The target is RNA polymerase subunit sigma-70 from Clostridium, possibly a single domain of it.

Target sequence: MGEIKNKFELYRERKCKIANKKIEIESLILSGIKQNDSRIESLRLEIIELENENKRIDNILTLLPEKEYKVVKLVLIDGKDKKKVAGEIDRTERQINRILNNAAKKIIL

Starting binder sequence: MDLKERLRKMKRFAKKMKEGLELQRDAGGGDDDDELEDIIDSVMGDDDPDEDVLDEIYKKLIKIYRLLRKFDRILFKKIEKKQKEKKKKKKS

Here is the predicted structure of the unmutated complex.
Amino acid sequence: MGEIKNKFELYRERKCKIANKKIEIESLILSGIKQNDSRIESLRLEIIELENENKRIDNILTLLPEKEYKVVKLVLIDGKDKKKVAGEIDRTERQINRILNNAAKKIIL
Amino acid sequence: MDLKERLRKMKRFAKKMKEGLELQRDAGGGDDDDELEDIIDSVMGDDDPDEDVLDEIYKKLIKIYRLLRKFDRILFKKIEKKQKEKKKKKKS
């Protein structure tokens, strides 16, 4: 169970790294570096690799029931607090945890 | 001509920074996020700023970018530490 939450933490951190690498590319372009520069191409390849590492989780997310996907997205992808999410969708925190645990079992499989 | 192209590049840079900041907002949200959004809105709403205005906005954007890079390095160290800890658990 903790290992599954760590996988979603890594998923989020990879999404943040992708965003930061895209920012770095735009910073280089703004400074006058050409689009075909080896630094920019290296950053693009790193982005592709991170996107590929996240692709398995992305694919599994498309297979979740709508109810489970909504909770996974709000809590694990968007990083929102479980208490806030529980209030937003009119559920208890215990129900939120149960939904997350069920979704986590599917992601392992 | 360079000024218009520089403005377009600054808008793209600012937009990407906003997207990255939104990913991190719930993890540690703070007043610095509001300052960045104000700067980004200023860039997006200005269709014909002079070079001195662009230079000032660029300096502010670069300052915020350096803070985001610092935060990114902290995240990278956390990922490495967790991966090492998981390797040790699997081995045992």
């Amino acid at each position: 169970m903790g290992e599954i939450k760590n996988k979603f933490e890594l998923y989020r951190e990879r999404k943040c790294k992708i965003a930061n690498k895209k920012i770095e590319i735009e910073s280089l372009i703004l400074s006058g570096i050409k689009q075909n520069d080896s630094r920019i191409e290296s950053l693009r390849l790193e982005i592709i690799e991170l996107e590929n590492e996240n692709k398995r989780i992305d694919n599994i997310l498309t297979l979740l029931p709508e109810k489970e996907y909504k909770v996974v997205k709000l809590v694990l992808i968007d990083g929102k607090d479980k208490k806030k999410v529980a209030g937003e969708i009119d559920r208890t925190e215990r129900q939120i945890n149960r939904i997350l645990n069920n979704a986590a079992k599917k992601i392992i499989l | 001509m360079d000024l218009k192209e520089r403005l377009r590049k600054m808008k793209r840079f600012a937009k990407k920074m906003k997207e990255g900041l939104e990913l991190q907002r719930d993890a540690g949200g703070g007043d610095d996020d509001d300052e960045l959004e104000d700067i980004i809105d200023s860039v997006m709403g200005d269709d014909d700023p002079d070079e001195d205005v662009l230079d000032e906005i660029y300096k502010k954007l670069i300052k915020i970018y350096r803070l985001l890079r610092k935060f990114d390095r902290i995240l990278f160290k956390k990922i490495e530490k967790k991966q090492k800890e998981k390797k040790k658990k699997k081995k045992s």

Every structure described here, and every gain, loss or tie, is a computational estimate rather than a measurement.

The first round mutates the binder's arginine 12 to lysine and isoleucine 79 to alanine. The complex is predicted to be looser than with the starting design, which remains the template. In that design, Arg12 in helix 1 forms a salt bridge with the target's Glu26, and Ile79 in helix 3 rests against its Glu13. Lysine keeps the charge with less reach, while alanine gives up most of the packing surface. The variant has no reliable pose, and either mutation could be responsible.

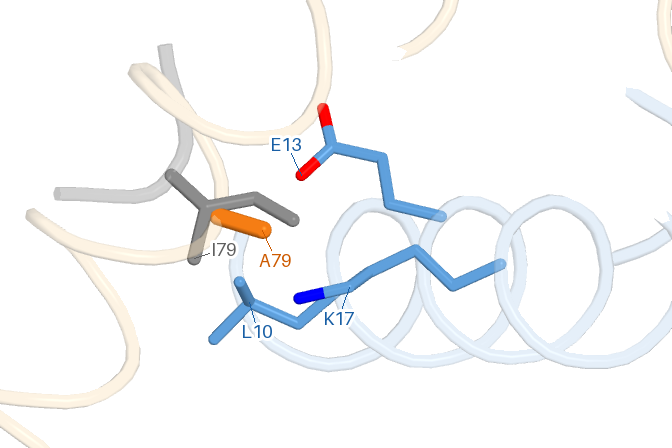
Isoleucine 79 to alanine near the target's Leu10, Glu13 and Lys17, with the old side chain gray, the new one orange and target residues blue. Only one of the repeated predictions is pictured each time, with dashes for its possible hydrogen bonds; the text counts only contacts that most of the models share.

Next comes lysine 16 to arginine, in helix 1: a predicted wash, so the template stays. Both side chains lie against the target's Ile23 and Glu26. Arginine also reaches its Lys22, where repulsion between like charges may cancel the benefit of extra packing.

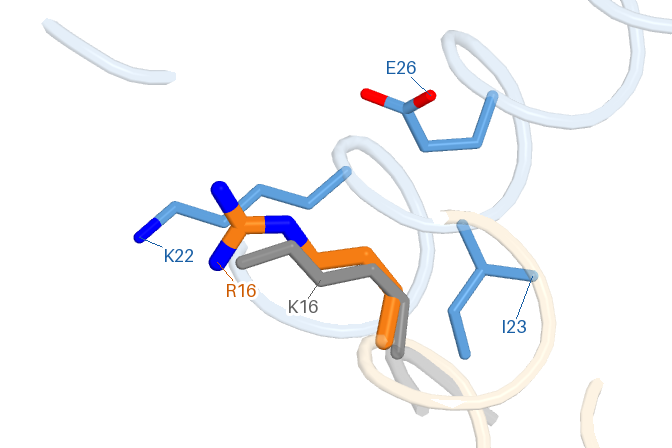
Lysine 16 to arginine beside the target's Lys22, Ile23 and Glu26.

Consider phenylalanine 76 to tyrosine, in helix 3. It is predicted to help binding, and the variant becomes the template. Either ring leans on the target's Lys17, while the binder's Leu75 now packs against the target's Glu13 and its Lys82 forms a salt bridge with that glutamate. A ring with a polar tip plausibly suits this charged patch, though the new contacts come from neighbors.

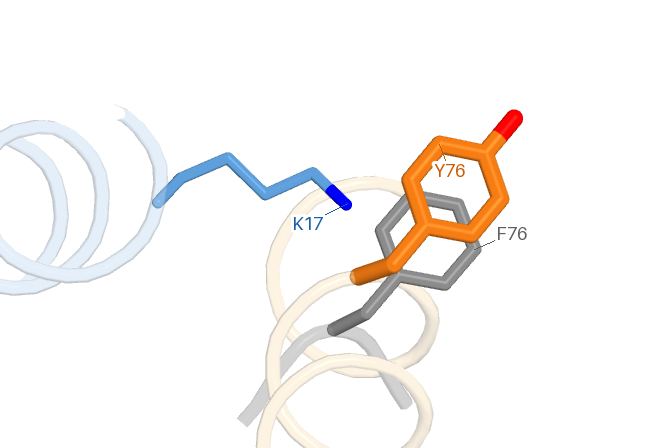
Phenylalanine 76 to tyrosine against the target's Lys17.

Changing phenylalanine 13 to leucine, methionine 17 to isoleucine and arginine 69 to lysine gives a binder expected to bind far worse, and the template is kept. There, Phe13 spans the target's Ile23, Glu26, Ser27 and Leu30, Met17 also meets Ile23, and Arg69 in helix 3 only grazes Glu24. No dependable pose emerges for the variant. Reshaping the hydrophobic face of helix 1 is a reasonable suspect, but the mutations cannot be separated.

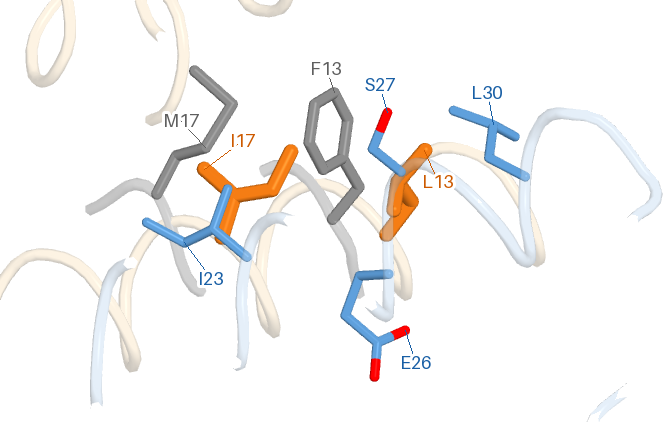
Phenylalanine 13 to leucine and methionine 17 to isoleucine, laid onto the earlier pose by the target's Ile23, Glu26, Ser27 and Leu30.

With leucine 7 to arginine, lysine 9 to arginine and aspartate 72 to serine in place, the binder is predicted to bind far better, and all three enter the template. Position 7 has no lasting target contact before or after. Arg9 keeps the lysine's packing on the target's Ile29 and Leu30 and adds a salt bridge to Glu26. In helix 3, Ser72 retains the hydrogen bond to the target's Asn20 but gives up the aspartate's salt bridge with Lys17.

Elsewhere, the binder's Tyr58 and Tyr65 gain hydrogen bonds to the target backbone, and its Met1 meets the target's Ile29, while some other packing lapses. Arginine's longer reach may help, but no mutation can claim the gain alone.

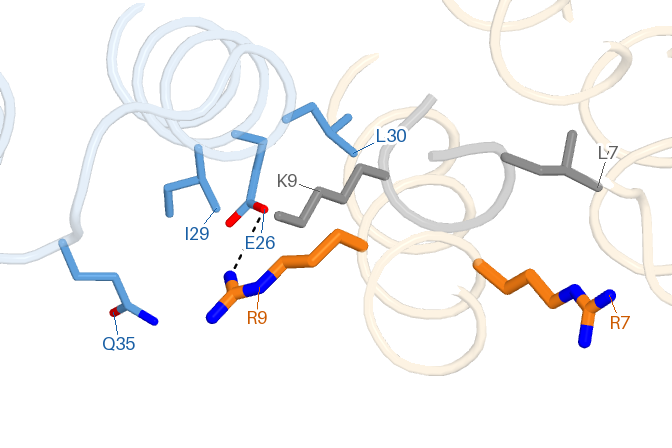
Lysine 9 to arginine and leucine 7 to arginine, with the target's Glu26, Ile29, Leu30 and Gln35.

The following round combines methionine 1 to lysine, phenylalanine 13 to alanine and lysine 16 to arginine. The complex is predicted to be much looser, so none is kept, and the pose is too uncertain to read. In the template, Met1 touches the target's Ile29 and Lys16 its Ile23. Arginine at 16 makes little difference alone in the earlier round, so suspicion falls on the new charge at position 1 and especially on removing the broadly packed Phe13 ring.

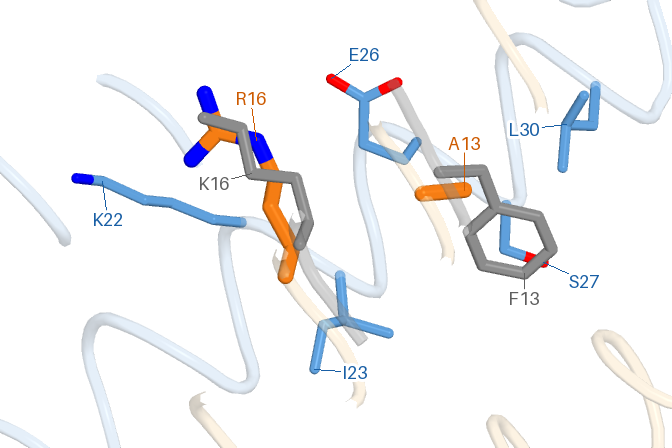
Phenylalanine 13 to alanine and lysine 16 to arginine near the target's Lys22, Ile23, Glu26, Ser27 and Leu30.

Arginine 6 to histidine, tyrosine 65 to glutamate and leucine 68 to methionine together bring a large predicted impairment, and the template stands. Arg6 and Leu68 only brush the target, whereas Tyr65 in helix 3 packs against its Ile23 and Glu24 and hydrogen-bonds to Glu24 and the Asn20 backbone. Glutamate would trade that ring for a negative charge beside an acidic residue. This is a plausible cause, but the variant yields no trustworthy pose.

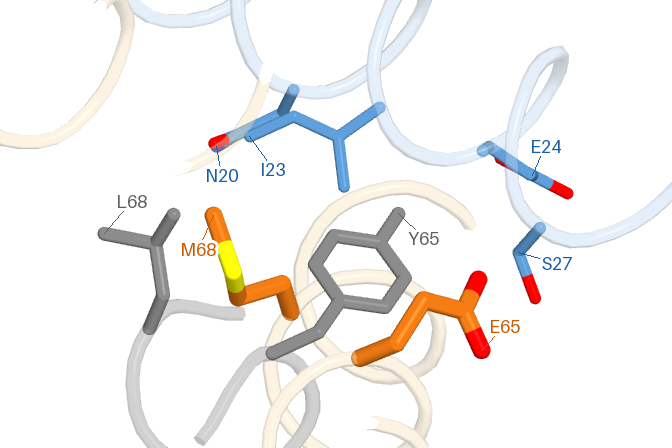
Tyrosine 65 to glutamate and leucine 68 to methionine by the target's Asn20, Ile23, Glu24 and Ser27.

Now take methionine 17 to phenylalanine with isoleucine 79 to histidine. The pair is predicted to hurt binding badly and is dropped. Phe17 hardly reaches the target's Ile23, which methionine packs against, and His79 loses the isoleucine's contact with Glu13. The binder's Arg9 also exchanges its salt bridge for a hydrogen bond to the target backbone. Rigid rings may fit these sites less well than aliphatic side chains do.

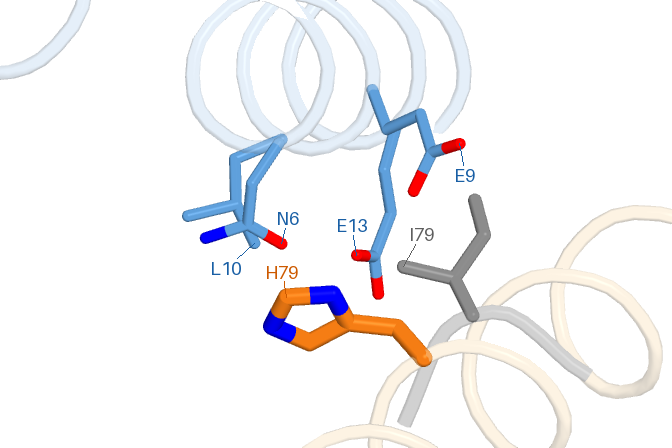
Isoleucine 79 to histidine near the target's Asn6, Glu9, Leu10 and Glu13.

Changing arginine 12 to tyrosine is predicted to make the binder bind worse, leaving the template as it is. Tyrosine still lies against the target's Glu26 but cannot form the salt bridge, and the binder's Lys16 slips off the target's Ile23. This single mutation suggests that packing alone is not enough here and that the charge pair matters.

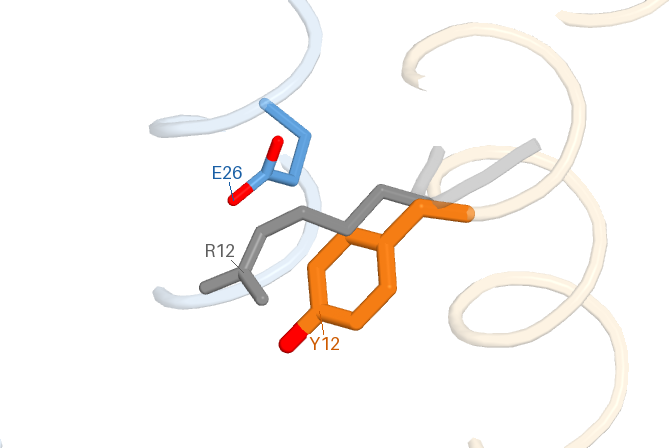
Arginine 12 to tyrosine beside the target's Glu26.

With phenylalanine 13 to tyrosine in place, modelled binding is far worse, and phenylalanine stays. The ring meets the same target residues, Ile23, Glu26, Ser27 and Leu30, although the binder's Lys16 again loses Ile23. These contacts hardly explain so large a drop. One possibility is that the hydroxyl is crowded or buried without a partner, a cost that a snug hydrophobic site would impose.

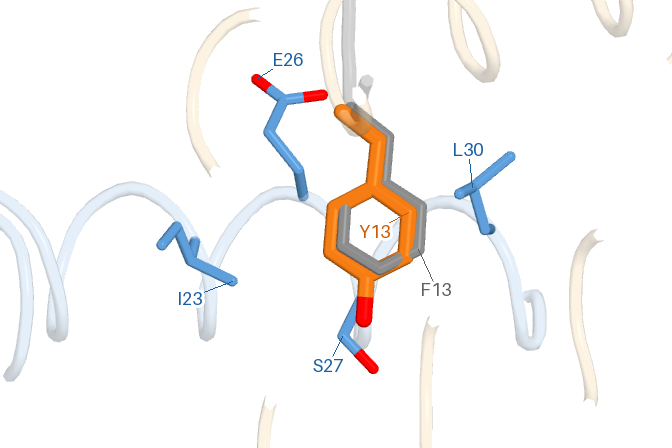
Phenylalanine 13 to tyrosine among the target's Ile23, Glu26, Ser27 and Leu30.

Another round takes leucine 23 to alanine and aspartate 26 to alanine, late in helix 1. The complex is expected to be tighter, and this design becomes the template. Ala23 keeps the contact with the target's Cys16 but leaves Lys15. Where aspartate has no stable contact, Ala26 packs against the target's Asp78 and makes a backbone hydrogen bond to the target's Arg12, which the binder's Ala27 now touches too.

Smaller side chains, and one less negative charge near the target's Asp78, may let this end of the helix settle closer. The pair comes out ahead even though the binder's Tyr58 and Tyr65 lose their hydrogen bonds to the target backbone.

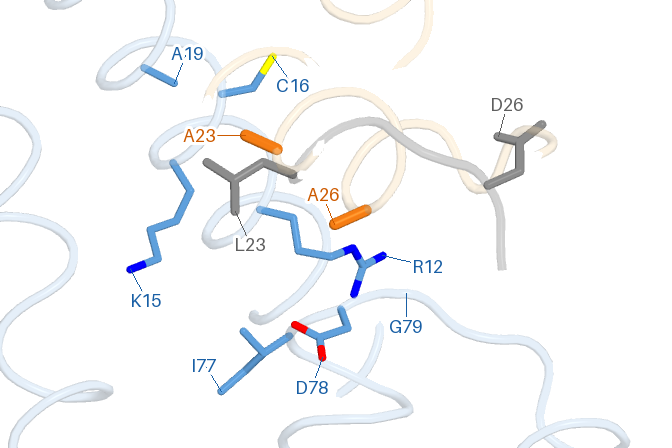
Leucine 23 to alanine and aspartate 26 to alanine near the target's Arg12, Lys15, Cys16 and Asp78.

Tyrosine 58 to phenylalanine, isoleucine 79 to alanine and glutamate 80 to alanine, all in helix 3, amount to a computed impairment and are not carried forward. Phe58 keeps the target's Leu30 and adds Ser27. Ala79 meets Leu10 instead of Glu9 and Glu13, and Ala80, replacing a residue with no firm contact, skims Leu10. The binder's Tyr76 loses its hold on the target's Cys16 and Lys17 backbone, so the shorter side chains may let the helix shift unfavorably.

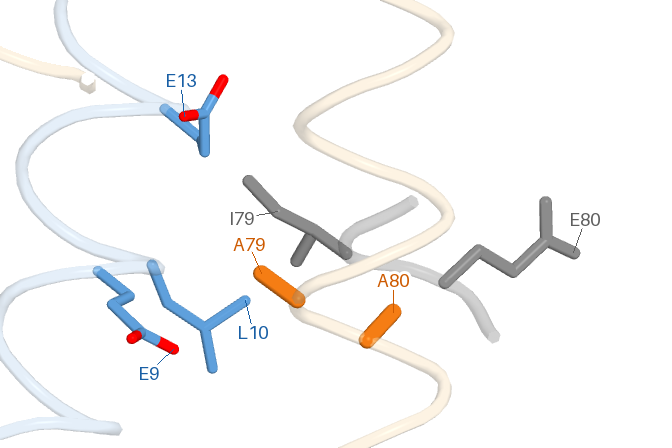
Isoleucine 79 to alanine and glutamate 80 to alanine by the target's Glu9, Leu10 and Glu13.

Turn to glycine 29 to tyrosine, in the loop after helix 1. It is expected to hurt binding severely, so glycine stays. Glycine just grazes the target's Gly79, and tyrosine just grazes its Glu13. Meanwhile the binder's Tyr76 loses its packing on the target's Cys16 and its hydrogen bonds to Asn20 and the Lys17 backbone. The loop may need glycine's small size or flexibility for the helices to sit properly.

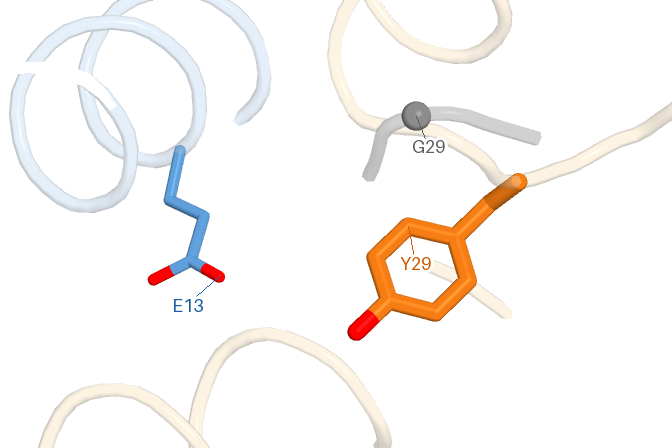
Glycine 29 to tyrosine near the target's Glu13, with the old binder laid onto the new pose.

Changing proline 49 to valine leaves predicted binding about the same, and the template is unchanged. Neither residue at this loop position engages the target. The binder's Tyr65 regains its hydrogen bond to the target's Asn20 backbone, with no evident benefit.

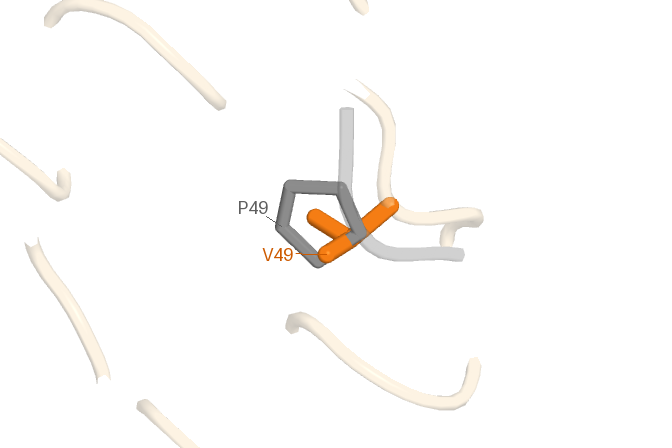
Proline 49 to valine, with no target residue close enough to draw.

With methionine 10 to leucine, glutamine 24 to tyrosine and isoleucine 79 to alanine in place, the binder is predicted to bind worse, and the template holds. Each position loosens its contact: 10 with the target's Leu30, 24 with Cys16, and 79 with Glu9 and Glu13. The binder's Gln83 also loses its hydrogen bond to the target's Asn6. Every variant replacing Ile79 is predicted to fare worse, though always alongside other mutations.

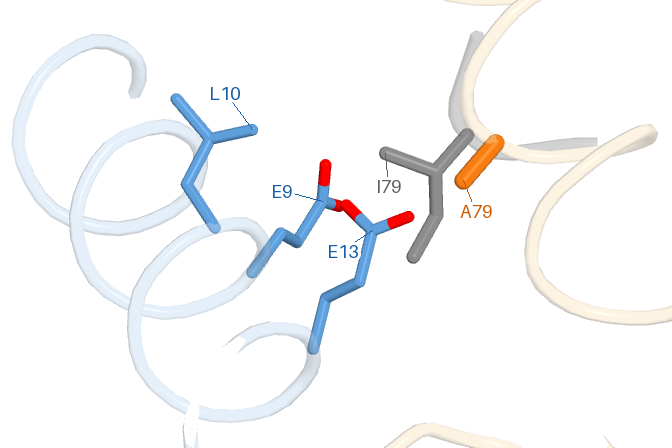
Isoleucine 79 to alanine beside the target's Glu9, Leu10 and Glu13.

This round mutates arginine 12 to proline, alanine 23 to isoleucine and glutamine 24 to tryptophan. The modelled complex is far looser, and the mutations are discarded. Pro12 forfeits the salt bridge with the target's Glu26 and may distort helix 1. Ile23 on the binder adds the target's Lys15 to its Cys16 contact, but Trp24 loses Cys16. The binder's Ala26 and Tyr76 also lose backbone hydrogen bonds with the target, perhaps because the added bulk holds the partners apart.

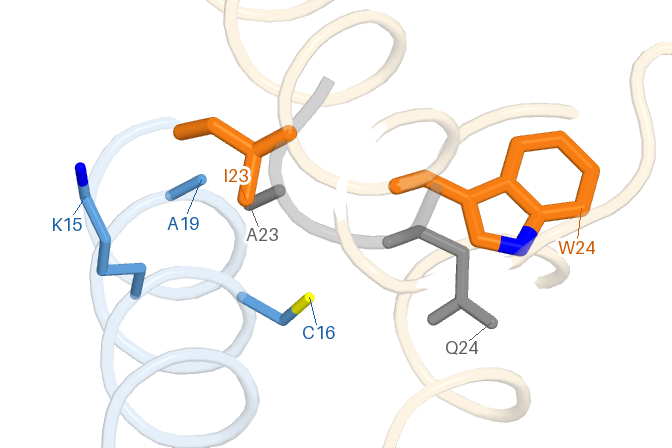
Alanine 23 to isoleucine and glutamine 24 to tryptophan near the target's Lys15, Cys16 and Ala19.

The best design overall is the last template, carrying Arg7, Arg9, Ala23, Ala26, Ser72 and Tyr76. It has a confidently modelled interface and is predicted to bind far better than the starting design.

Final binder sequence: MDLKERRRRMKRFAKKMKEGLEAQRAAGGGDDDDELEDIIDSVMGDDDPDEDVLDEIYKKLIKIYRLLRKFSRILYKKIEKKQKEKKKKKKS

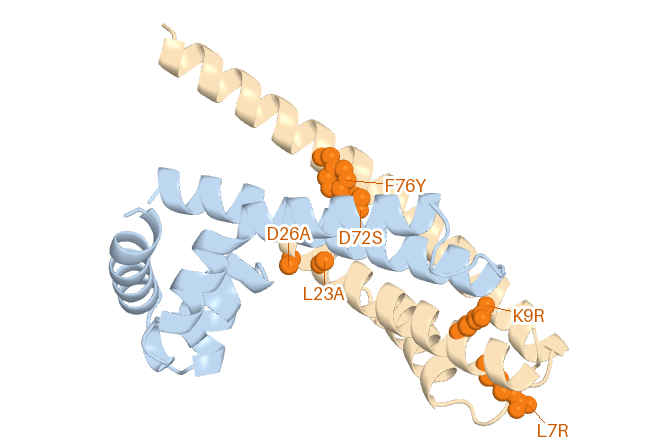
The final complex, with the target pale blue, the binder pale orange and side chains that differ from the start as orange spheres.

The predictions favor a binder that covers the target's Ile23 and Leu30 with nonpolar surface: phenylalanine at 13, supported by methionines at 10 and 17 and tyrosines at 58 and 65. They favor arginine at 12 to pair with the target's Glu26, and arginine at 9, which in the final model packs on Ile29 and Leu30 and hydrogen-bonds to the Ile29 backbone. Position 16 accepts lysine or arginine.

Along helix 3, the favored set is serine at 72 and tyrosine at 76, both hydrogen-bonding to the target's Asn20, with isoleucine at 79 against its Glu9 and Glu13. Near the target's Arg12, Cys16 and Asp78, alanines at binder positions 23 and 26 are favored as a pair. The clearest things to avoid are tyrosines at 12, 13 and 29, each predicted to weaken binding alone. Evidence from combined mutations also argues against shrinking Phe13 or Ile79, putting an acid at 65, or placing a large ring at 24.